# Designing a Nanobody Against an HTH cro/C1-Type Domain: A Worked Example

The target is an HTH cro/C1-type domain-containing protein.

Target sequence: MANFNRLKVVLAEQQKTGKWLAEQIGKSNCTVSKWCSNSVQPDLKTLNDIANALNIDVKDLIVSSTNH

Starting nanobody: QVQLQESGGGLVQAGGSLRLSCAASGSTDILYYTGWYRQAPGKQRELLASIMIDGVANYADSVKDRFTISRDNAKNTVYLQINSLKPEDTAVYYCNSLLLDSSGRYDDYWGQGTQVTVSS

In silico complex, binder last:
Amino acid sequence: MANFNRLKVVLAEQQKTGKWLAEQIGKSNCTVSKWCSNSVQPDLKTLNDIANALNIDVKDLIVSSTNH
Amino acid sequence: QVQLQESGGGLVQAGGSLRLSCAASGSTDILYYTGWYRQAPGKQRELLASIMIDGVANYADSVKDRFTISRDNAKNTVYLQINSLKPEDTAVYYCNSLLLDSSGRYDDYWGQGTQVTVSS
């Protein structure tokens, strides 16, 4: 698993559940749970869909190693 | 040292156009995410447009009819075409990018900014 996401953190910051997100983008609760645990990564199209559902910059879902 | 470099800013008359460019210096890492921002005096920095490596772009509503973001994969460069410029577009324009290195890690970089001044 080369890249990590911040989905779990972002959902918590916006006070949204994984279930809510699953409903918004037409995915299973299981799939979203795997993204939140970083055991499976969403592809680029799905990252854009998640960002649009949360009304955030897609960058906010991506872990980087440099200063903010 | 890796740095993002913006270019293409300057003074332009209202109604004119500029093309801003963003490229990494000191690195061949891929511009995985690139966002163009601007900050006018006394205002917060705002995201104008972003583009991912797959070419999917997003725009702020305030600029979506006048600004176009694009990428040239061969040059590893991202452009912002800014058309029908108005005096209220006057600001420092910043490039931000997540660079993807050969190990699969993302590094977040900001450029120093390029001034765009629109005269009436």

Every structure and every change in binding described here is the output of a computational model; none of it was observed in an experiment.

## Candidate 1: L98Y

L98Y likely disfavors complex formation, according to the model. Counting straight along the nanobody chain, L98 lies in CDR3, where its greasy side chain rests against the target's K59 and I62. The model finds no reliable placement for the tyrosine, so its contacts cannot be read. A plausible reason is size: the bulky ring may not fit where leucine did. The starting design remains the current lead.

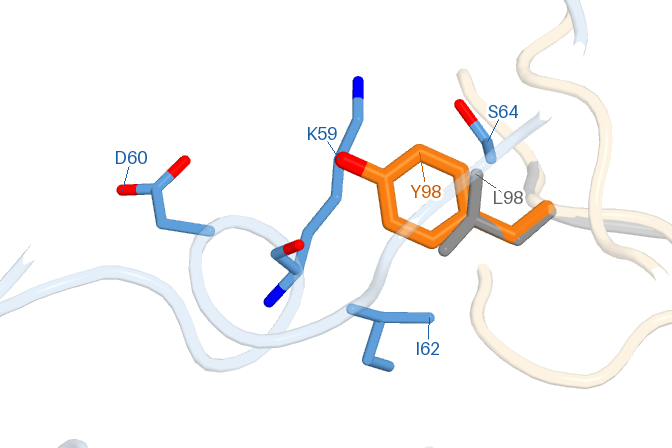
L98Y in CDR3, with the old side chain in gray, the new one in orange and the target's K59, D60, I62 and S64 in blue, the candidate laid onto the earlier design's pose. Throughout, dashed lines are the polar contacts of just the one model drawn; the description keeps to bonds found in a majority of the models.

## Candidate 2: G104D

From what the model says, G104D likely diminishes binding. G104 is a CDR3 glycine that makes only slight contact with the target's N3. Aspartate adds a charged side chain at this spot, and the model cannot place it with any certainty. Glycine gives a chain unusual freedom, so losing it may disturb the loop; that is an inference, not something the contacts show. The starting design stays in the lead.

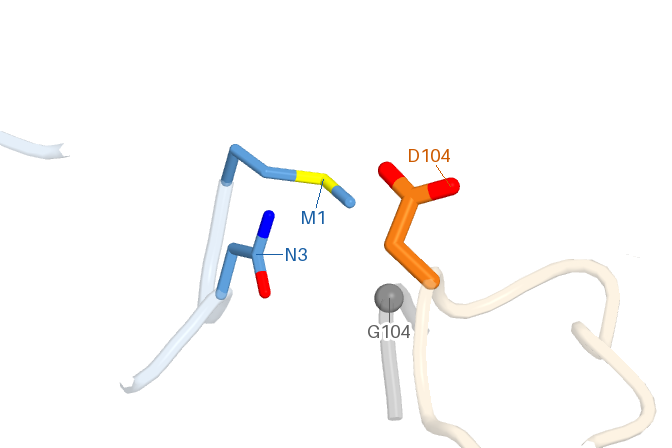
G104D in CDR3, shown with the target's M1 and N3.

## Candidate 3: G104S

Introducing G104S is predicted to lower binding to the target. The same CDR3 glycine now gains a small, uncharged side chain, and again the model gives no dependable position for it. Since serine is neutral, charge alone is unlikely to explain both results at 104. The simpler inference is that this position prefers having no side chain at all. The current lead is unchanged.

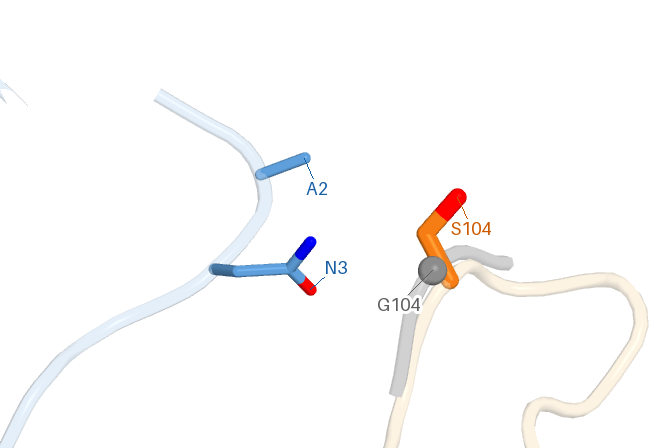
G104S beside the target's A2 and N3, with the candidate laid onto the earlier design's pose.

## Candidate 4: Y32V

Y32V likely disfavors complex formation in the model's view. Y32 sits in CDR1, and its ring covers the target's L44 and I62, two greasy residues. Valine is also greasy but much smaller and has no ring, so it probably covers less of that surface. Its modelled position is too uncertain to confirm this. The starting design is still the current lead.

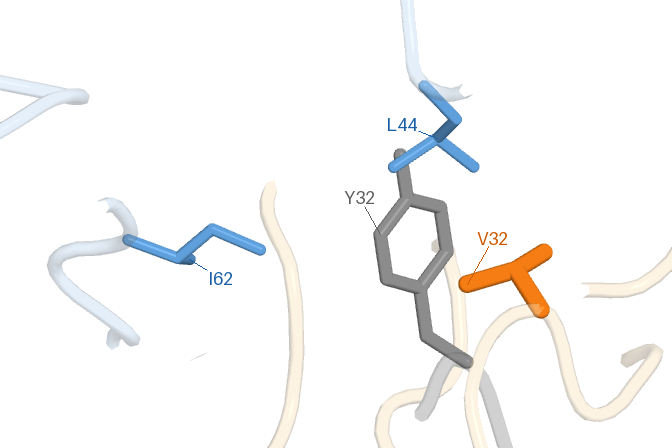
Y32V in CDR1, facing the target's L44 and I62.

## Candidate 5: Y32W/M52N/D54E

This candidate makes one change in CDR1 and two in CDR2. From what the model says, Y32W/M52N/D54E likely diminishes binding. In the lead, Y32 covers the target's L44 and I62, M52 lies against V58, and D54 touches L44. None of the three replacements is placed reliably. One possible weakness is M52N, which sets a polar side chain against greasy V58, but the changes came together and the blame cannot be assigned. The lead does not change.

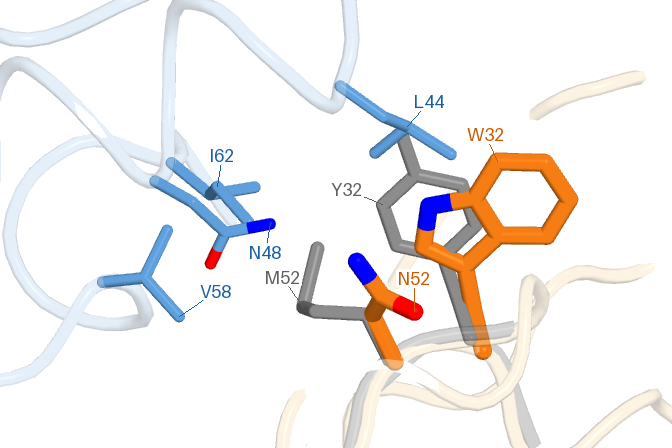
Y32W and M52N with the target's L44, N48, V58 and I62, the candidate laid onto the earlier design's pose.

## Candidate 6: D107T

Introducing D107T is predicted to raise binding to the target. D107, in CDR3, hydrogen-bonds to the target's S65. Threonine gives up that bond and rests against N67 instead. Nearby, the binder's D108 gains a backbone-to-backbone hydrogen bond with S65, and the binder's Y109 also comes to rest on N67. The exchange of one bond for these contacts may account for the gain: the shorter, uncharged threonine seems to suit this polar stretch. D107T is carried forward, and the design containing it becomes the current lead.

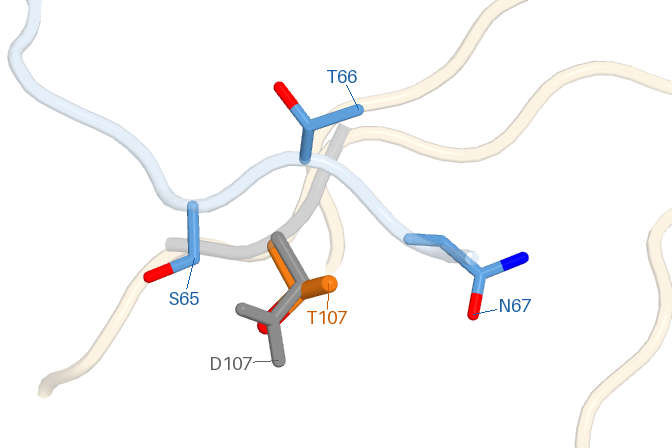
D107T in CDR3, near the target's S65, T66 and N67.

## Candidate 7: Y33F/N58P/D108E

One change falls in each CDR here. Y33F/N58P/D108E likely disfavors complex formation, and the predicted drop is large. In the lead, CDR1's Y33 hydrogen-bonds to the target's D57 and lies against D57, V58 and K59. CDR2's N58 only grazes N52, while CDR3's D108 forms a salt bridge with K59 and backbone hydrogen bonds with S65 and N67. The model places none of the new side chains confidently. Phenylalanine lacks the hydroxyl that lets tyrosine hydrogen-bond, which may contribute, but the candidate does not separate the three effects. The D107T design stays in the lead.

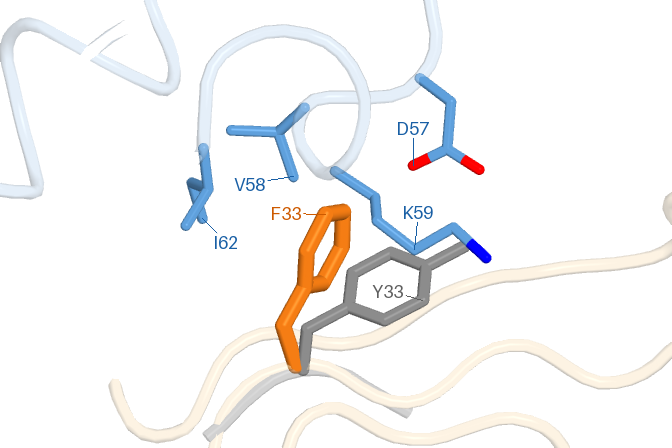
Y33F with the target's D57, V58, K59 and I62, the candidate laid onto the earlier design's pose.

## Candidate 8: V56I/Y106M/D108E

This candidate changes one CDR2 residue and two in CDR3. From what the model says, V56I/Y106M/D108E likely enhances binding. I56 keeps valine's contact with the target's N48 and adds K45. M106 holds on to I62, S64 and the backbone hydrogen bond with S65, and it also reaches F4. E108 preserves the salt bridge with K59, hydrogen-bonds to S65 through its own backbone, and gains a hydrogen bond to T66.

Elsewhere, the binder's Y32 now touches F4 and Y37 bonds to K59, while T107 and Y109 let go of N67. Longer side chains that keep the original character, greasy or acidic, may explain the added reach, though the three changes cannot be credited separately. All three are carried forward into the new current lead.

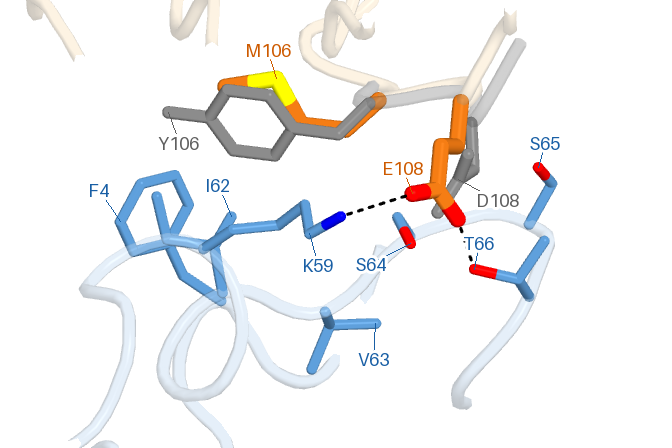
Y106M and D108E in CDR3, with the target's F4, K59, I62, V63, S64, S65 and T66.

## Candidate 9: Y32L

Introducing Y32L is predicted to lower binding to the target. In the current lead, CDR1's Y32 covers F4, L44 and I62 on the target. Leucine keeps L44 and I62 but loses F4. The likely lesson is that grease alone is not enough here, and that the broad aromatic ring does part of the work. The lead stays as it was.

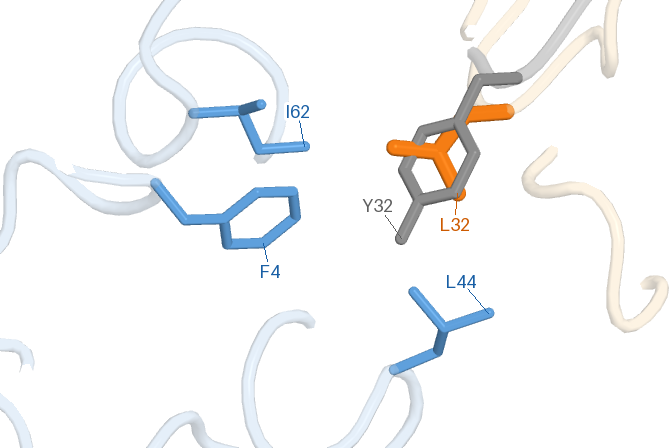
Y32L in CDR1, against the target's F4, L44 and I62.

## Candidate 10: L98Y

The tyrosine tried earlier at 98 now meets a changed interface. L98Y likely disfavors complex formation, this time by a large predicted margin. The model does show its contacts: Y98 keeps K59 and I62 and adds S64. Meanwhile, the binder's E108 loses its hydrogen bond to T66 and exchanges its backbone bond to S65 for a backbone-to-backbone one. The bulkier ring may be disturbing its neighbor, so an extra contact at 98 need not be a net gain. The current lead holds.

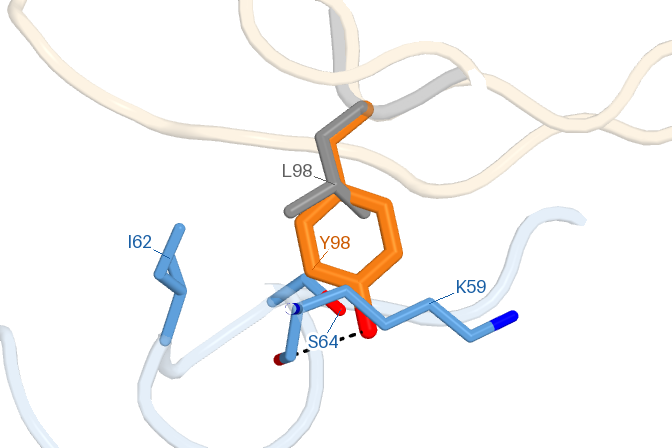
L98Y in the updated interface, with the target's K59, I62 and S64.

## Candidate 11: Y32I/Y33D/M106T

Two CDR1 residues and one CDR3 residue change together. From what the model says, Y32I/Y33D/M106T likely diminishes binding by a wide margin. The lead's Y32 and M106 both touch the target's F4 and I62, while Y33 bonds to D57. No replacement settles into a trustworthy position. Y33D places a negative charge near the target's own negative D57, a probable source of repulsion, but its share of the loss is unknown. The lead is retained.

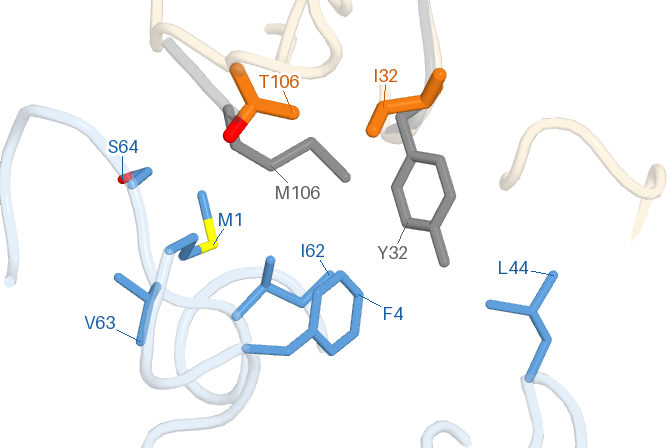
Y32I and M106T with the target's M1, F4, L44, I62, V63 and S64, the candidate laid onto the earlier design's pose.

## Candidate 12: L98M

Introducing L98M is predicted to lower binding to the target. Methionine is greasy, like leucine, and touches the same target residues, K59 and I62. The visible difference lies next door, where the binder's E108 loses its backbone hydrogen bond to S65. Methionine's longer, more flexible chain may fit less neatly, but the contacts at 98 itself do not explain the result. The lead remains in place.

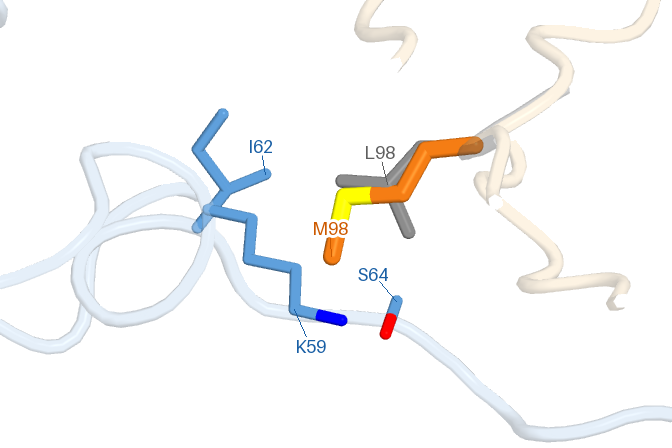
L98M in CDR3, with the target's K59, I62 and S64.

## Candidate 13: Y33E

Y33E likely disfavors complex formation, with a large predicted loss. CDR1's Y33 hydrogen-bonds to the target's D57 and lies against D57, V58 and K59. Glutamate removes the ring and brings a negative charge close to D57, so repulsion is a reasonable inference. The model cannot fix the new side chain's position, and nearby K59 evidently does not rescue the change. The current lead is kept.

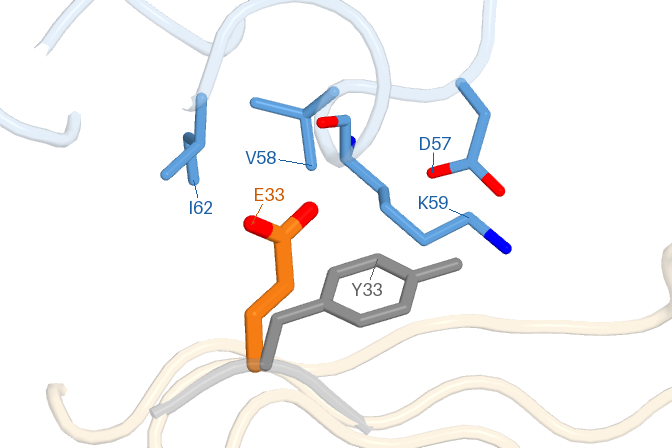
Y33E with the target's D57, V58, K59 and I62, the candidate laid onto the earlier design's pose.

## Candidate 14: N96W

From what the model says, N96W likely diminishes binding, and heavily. N96 is a compact, polar CDR3 residue that hydrogen-bonds to the target's K59. Tryptophan is far larger and cannot replace asparagine's amide, so both crowding and the lost bond are plausible causes. Its modelled position is too unsure to tell them apart. The lead does not move.

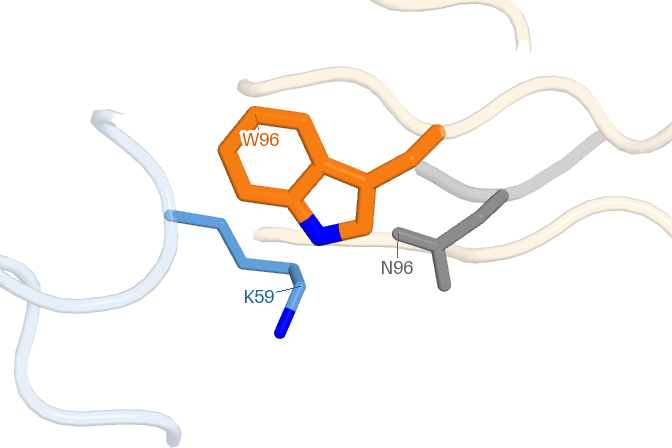
N96W in CDR3, facing the target's K59.

## Candidate 15: Y33F

Introducing Y33F alone is predicted to lower binding to the target by a large margin. Phenylalanine keeps tyrosine's ring and loses only the hydroxyl. Although the new pose is uncertain, the chemistry of the change points to the hydrogen bond with the target's D57 as something the interface relies on. The current lead stands.

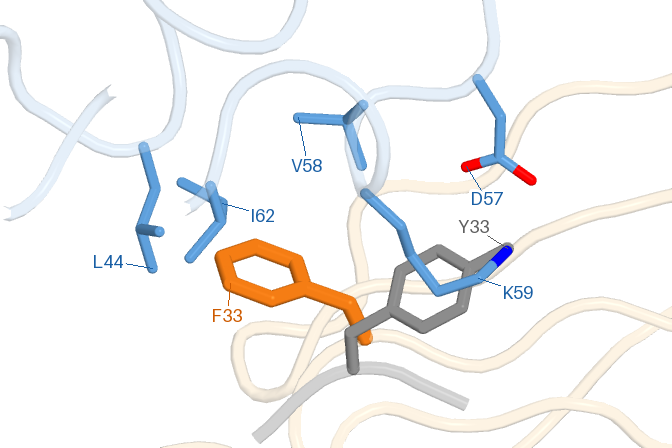
Y33F in CDR1, near the target's L44, D57, V58, K59 and I62.

## Candidate 16: L98T

L98T likely disfavors complex formation, again with a large predicted loss. Threonine is shorter and more polar than leucine. It gives up K59 and I62 and merely grazes S64. The binder's Y32 and M106 both lose F4, and E108 loses its backbone bond to S65, while T107 and Y109 regain N67. Losing a greasy anchor probably outweighs those regained contacts. The lead is unchanged.

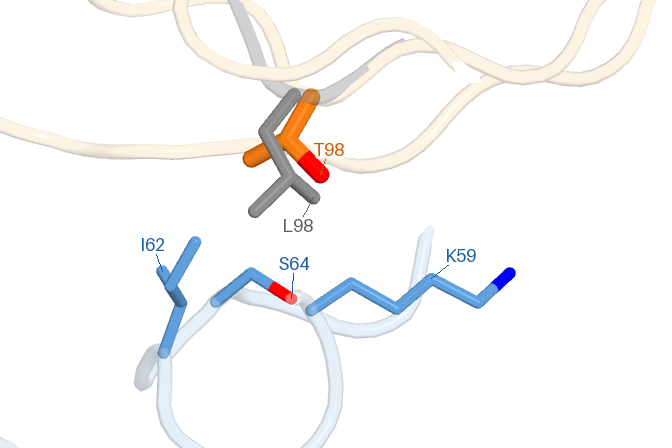
L98T in CDR3, with the target's K59, I62 and S64.

## Candidate 17: Y32L/D54G/R105L

This candidate joins changes in CDR1, CDR2 and CDR3. From what the model says, Y32L/D54G/R105L likely diminishes binding. L32 keeps F4 and L44 but loses I62. G54 has almost no side chain left to touch L44, although the binder's M52 now reaches that residue. Position 105 has no lasting target contact before or after. Reduced cover over the greasy patch may matter, but the separate effects stay mixed. The lead carries on.

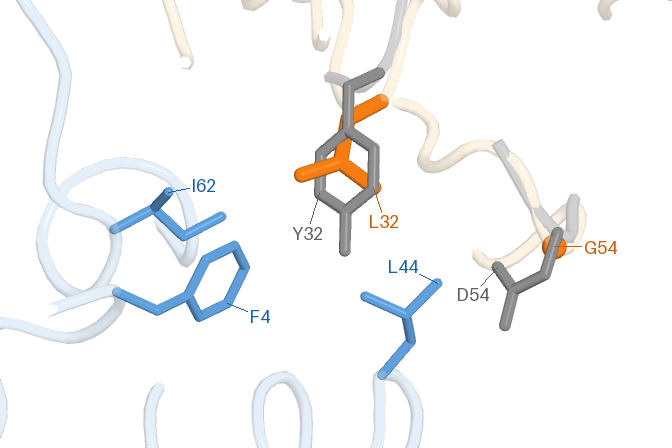
Y32L and D54G, with the target's F4, L44 and I62.

## Candidate 18: M52L

Introducing M52L is predicted to raise binding to the target by a large margin. M52, in CDR2, lies against the target's V58, and L52 does the same. The listed contacts therefore do not explain the size of the gain. Leucine's stiffer, more compact side chain may suit the spot better, but that is only an inference. M52L is carried forward into a new current lead.

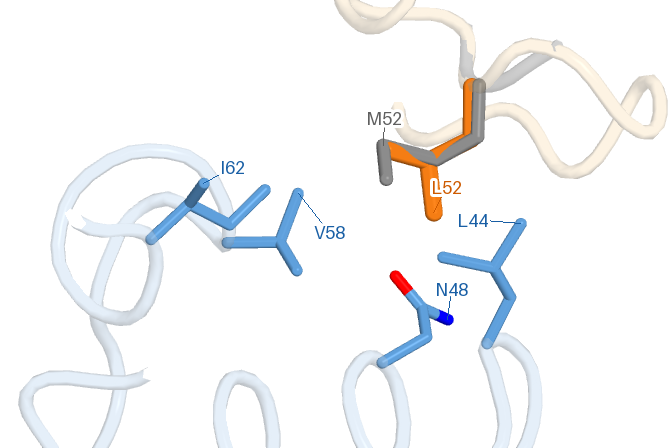
M52L in CDR2, with the target's L44, N48, V58 and I62.

## Candidate 19: Y33F/N58V/T107F

One residue changes in each CDR. Y33F/N58V/T107F likely disfavors complex formation, with a large predicted loss. In the lead, Y33 bonds to the target's D57, N58 hydrogen-bonds to N48, and T107 rests on S65. Neither phenylalanine nor valine has a side chain able to hydrogen-bond, so the bonds from 33 and 58 are probably lost. The model places none of the three reliably, and their shares cannot be divided. The lead is not replaced.

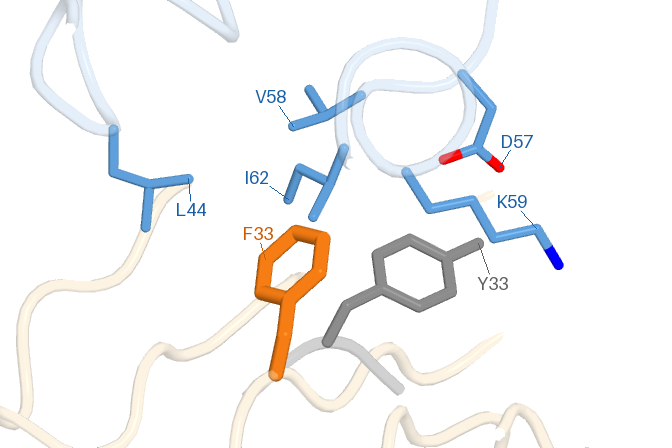
Y33F with the target's L44, D57, V58, K59 and I62.

## The best design

The best design overall is the one completed by M52L. It also carries D107T, V56I, Y106M and D108E, and it is predicted to bind far better than the starting nanobody.

Final design: QVQLQESGGGLVQAGGSLRLSCAASGSTDILYYTGWYRQAPGKQRELLASILIDGIANYADSVKDRFTISRDNAKNTVYLQINSLKPEDTAVYYCNSLLLDSSGRMTEYWGQGTQVTVSS

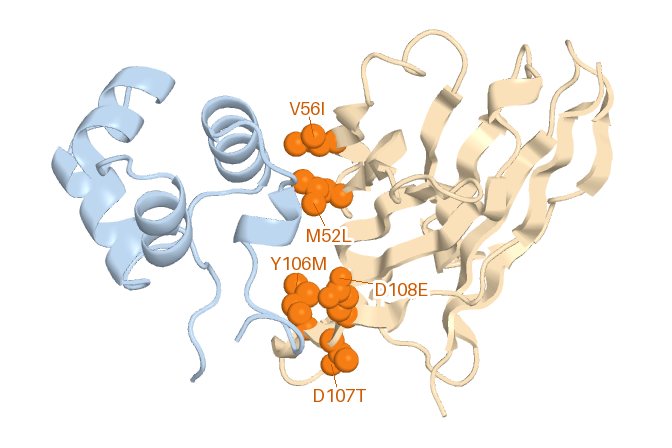
The whole final complex, with the target in pale blue, the nanobody in pale orange and the side chains that differ from the start as orange spheres.

## What this target wants from a binder

The predictions favor greasy cover over the target's F4, L44 and I62. At 32, tyrosine outlasts every replacement tried; valine and leucine each fall short alone, which favors a ring. At 98, leucine is preferred over tyrosine, methionine and threonine, so both greasiness and fit seem to count. Methionine at 106 extends the same cover, though its benefit arrived alongside V56I and D108E.

Beside that patch, the target's D57, V58 and K59 call for more specific partners. Position 33 needs tyrosine, with both its ring and its hydroxyl; avoid acids there, close to D57. Position 52 favors leucine against V58. For K59, the predictions favor a compact polar asparagine at 96 and an acid at 108. Glutamate at 108 appears in both a better and a worse combination, so its own value remains open.

Around the target's S65, a small polar threonine at 107 is favored over aspartate; phenylalanine there was tried only within a losing combination. Glycine at 104 is best left alone. In CDR2, isoleucine at 56 and asparagine at 58 belong to the best design, but neither has been tested in isolation. The broad advice is to keep the anchors at 32, 33, 96 and 98, and to look for gains in modest changes of size or shape around them.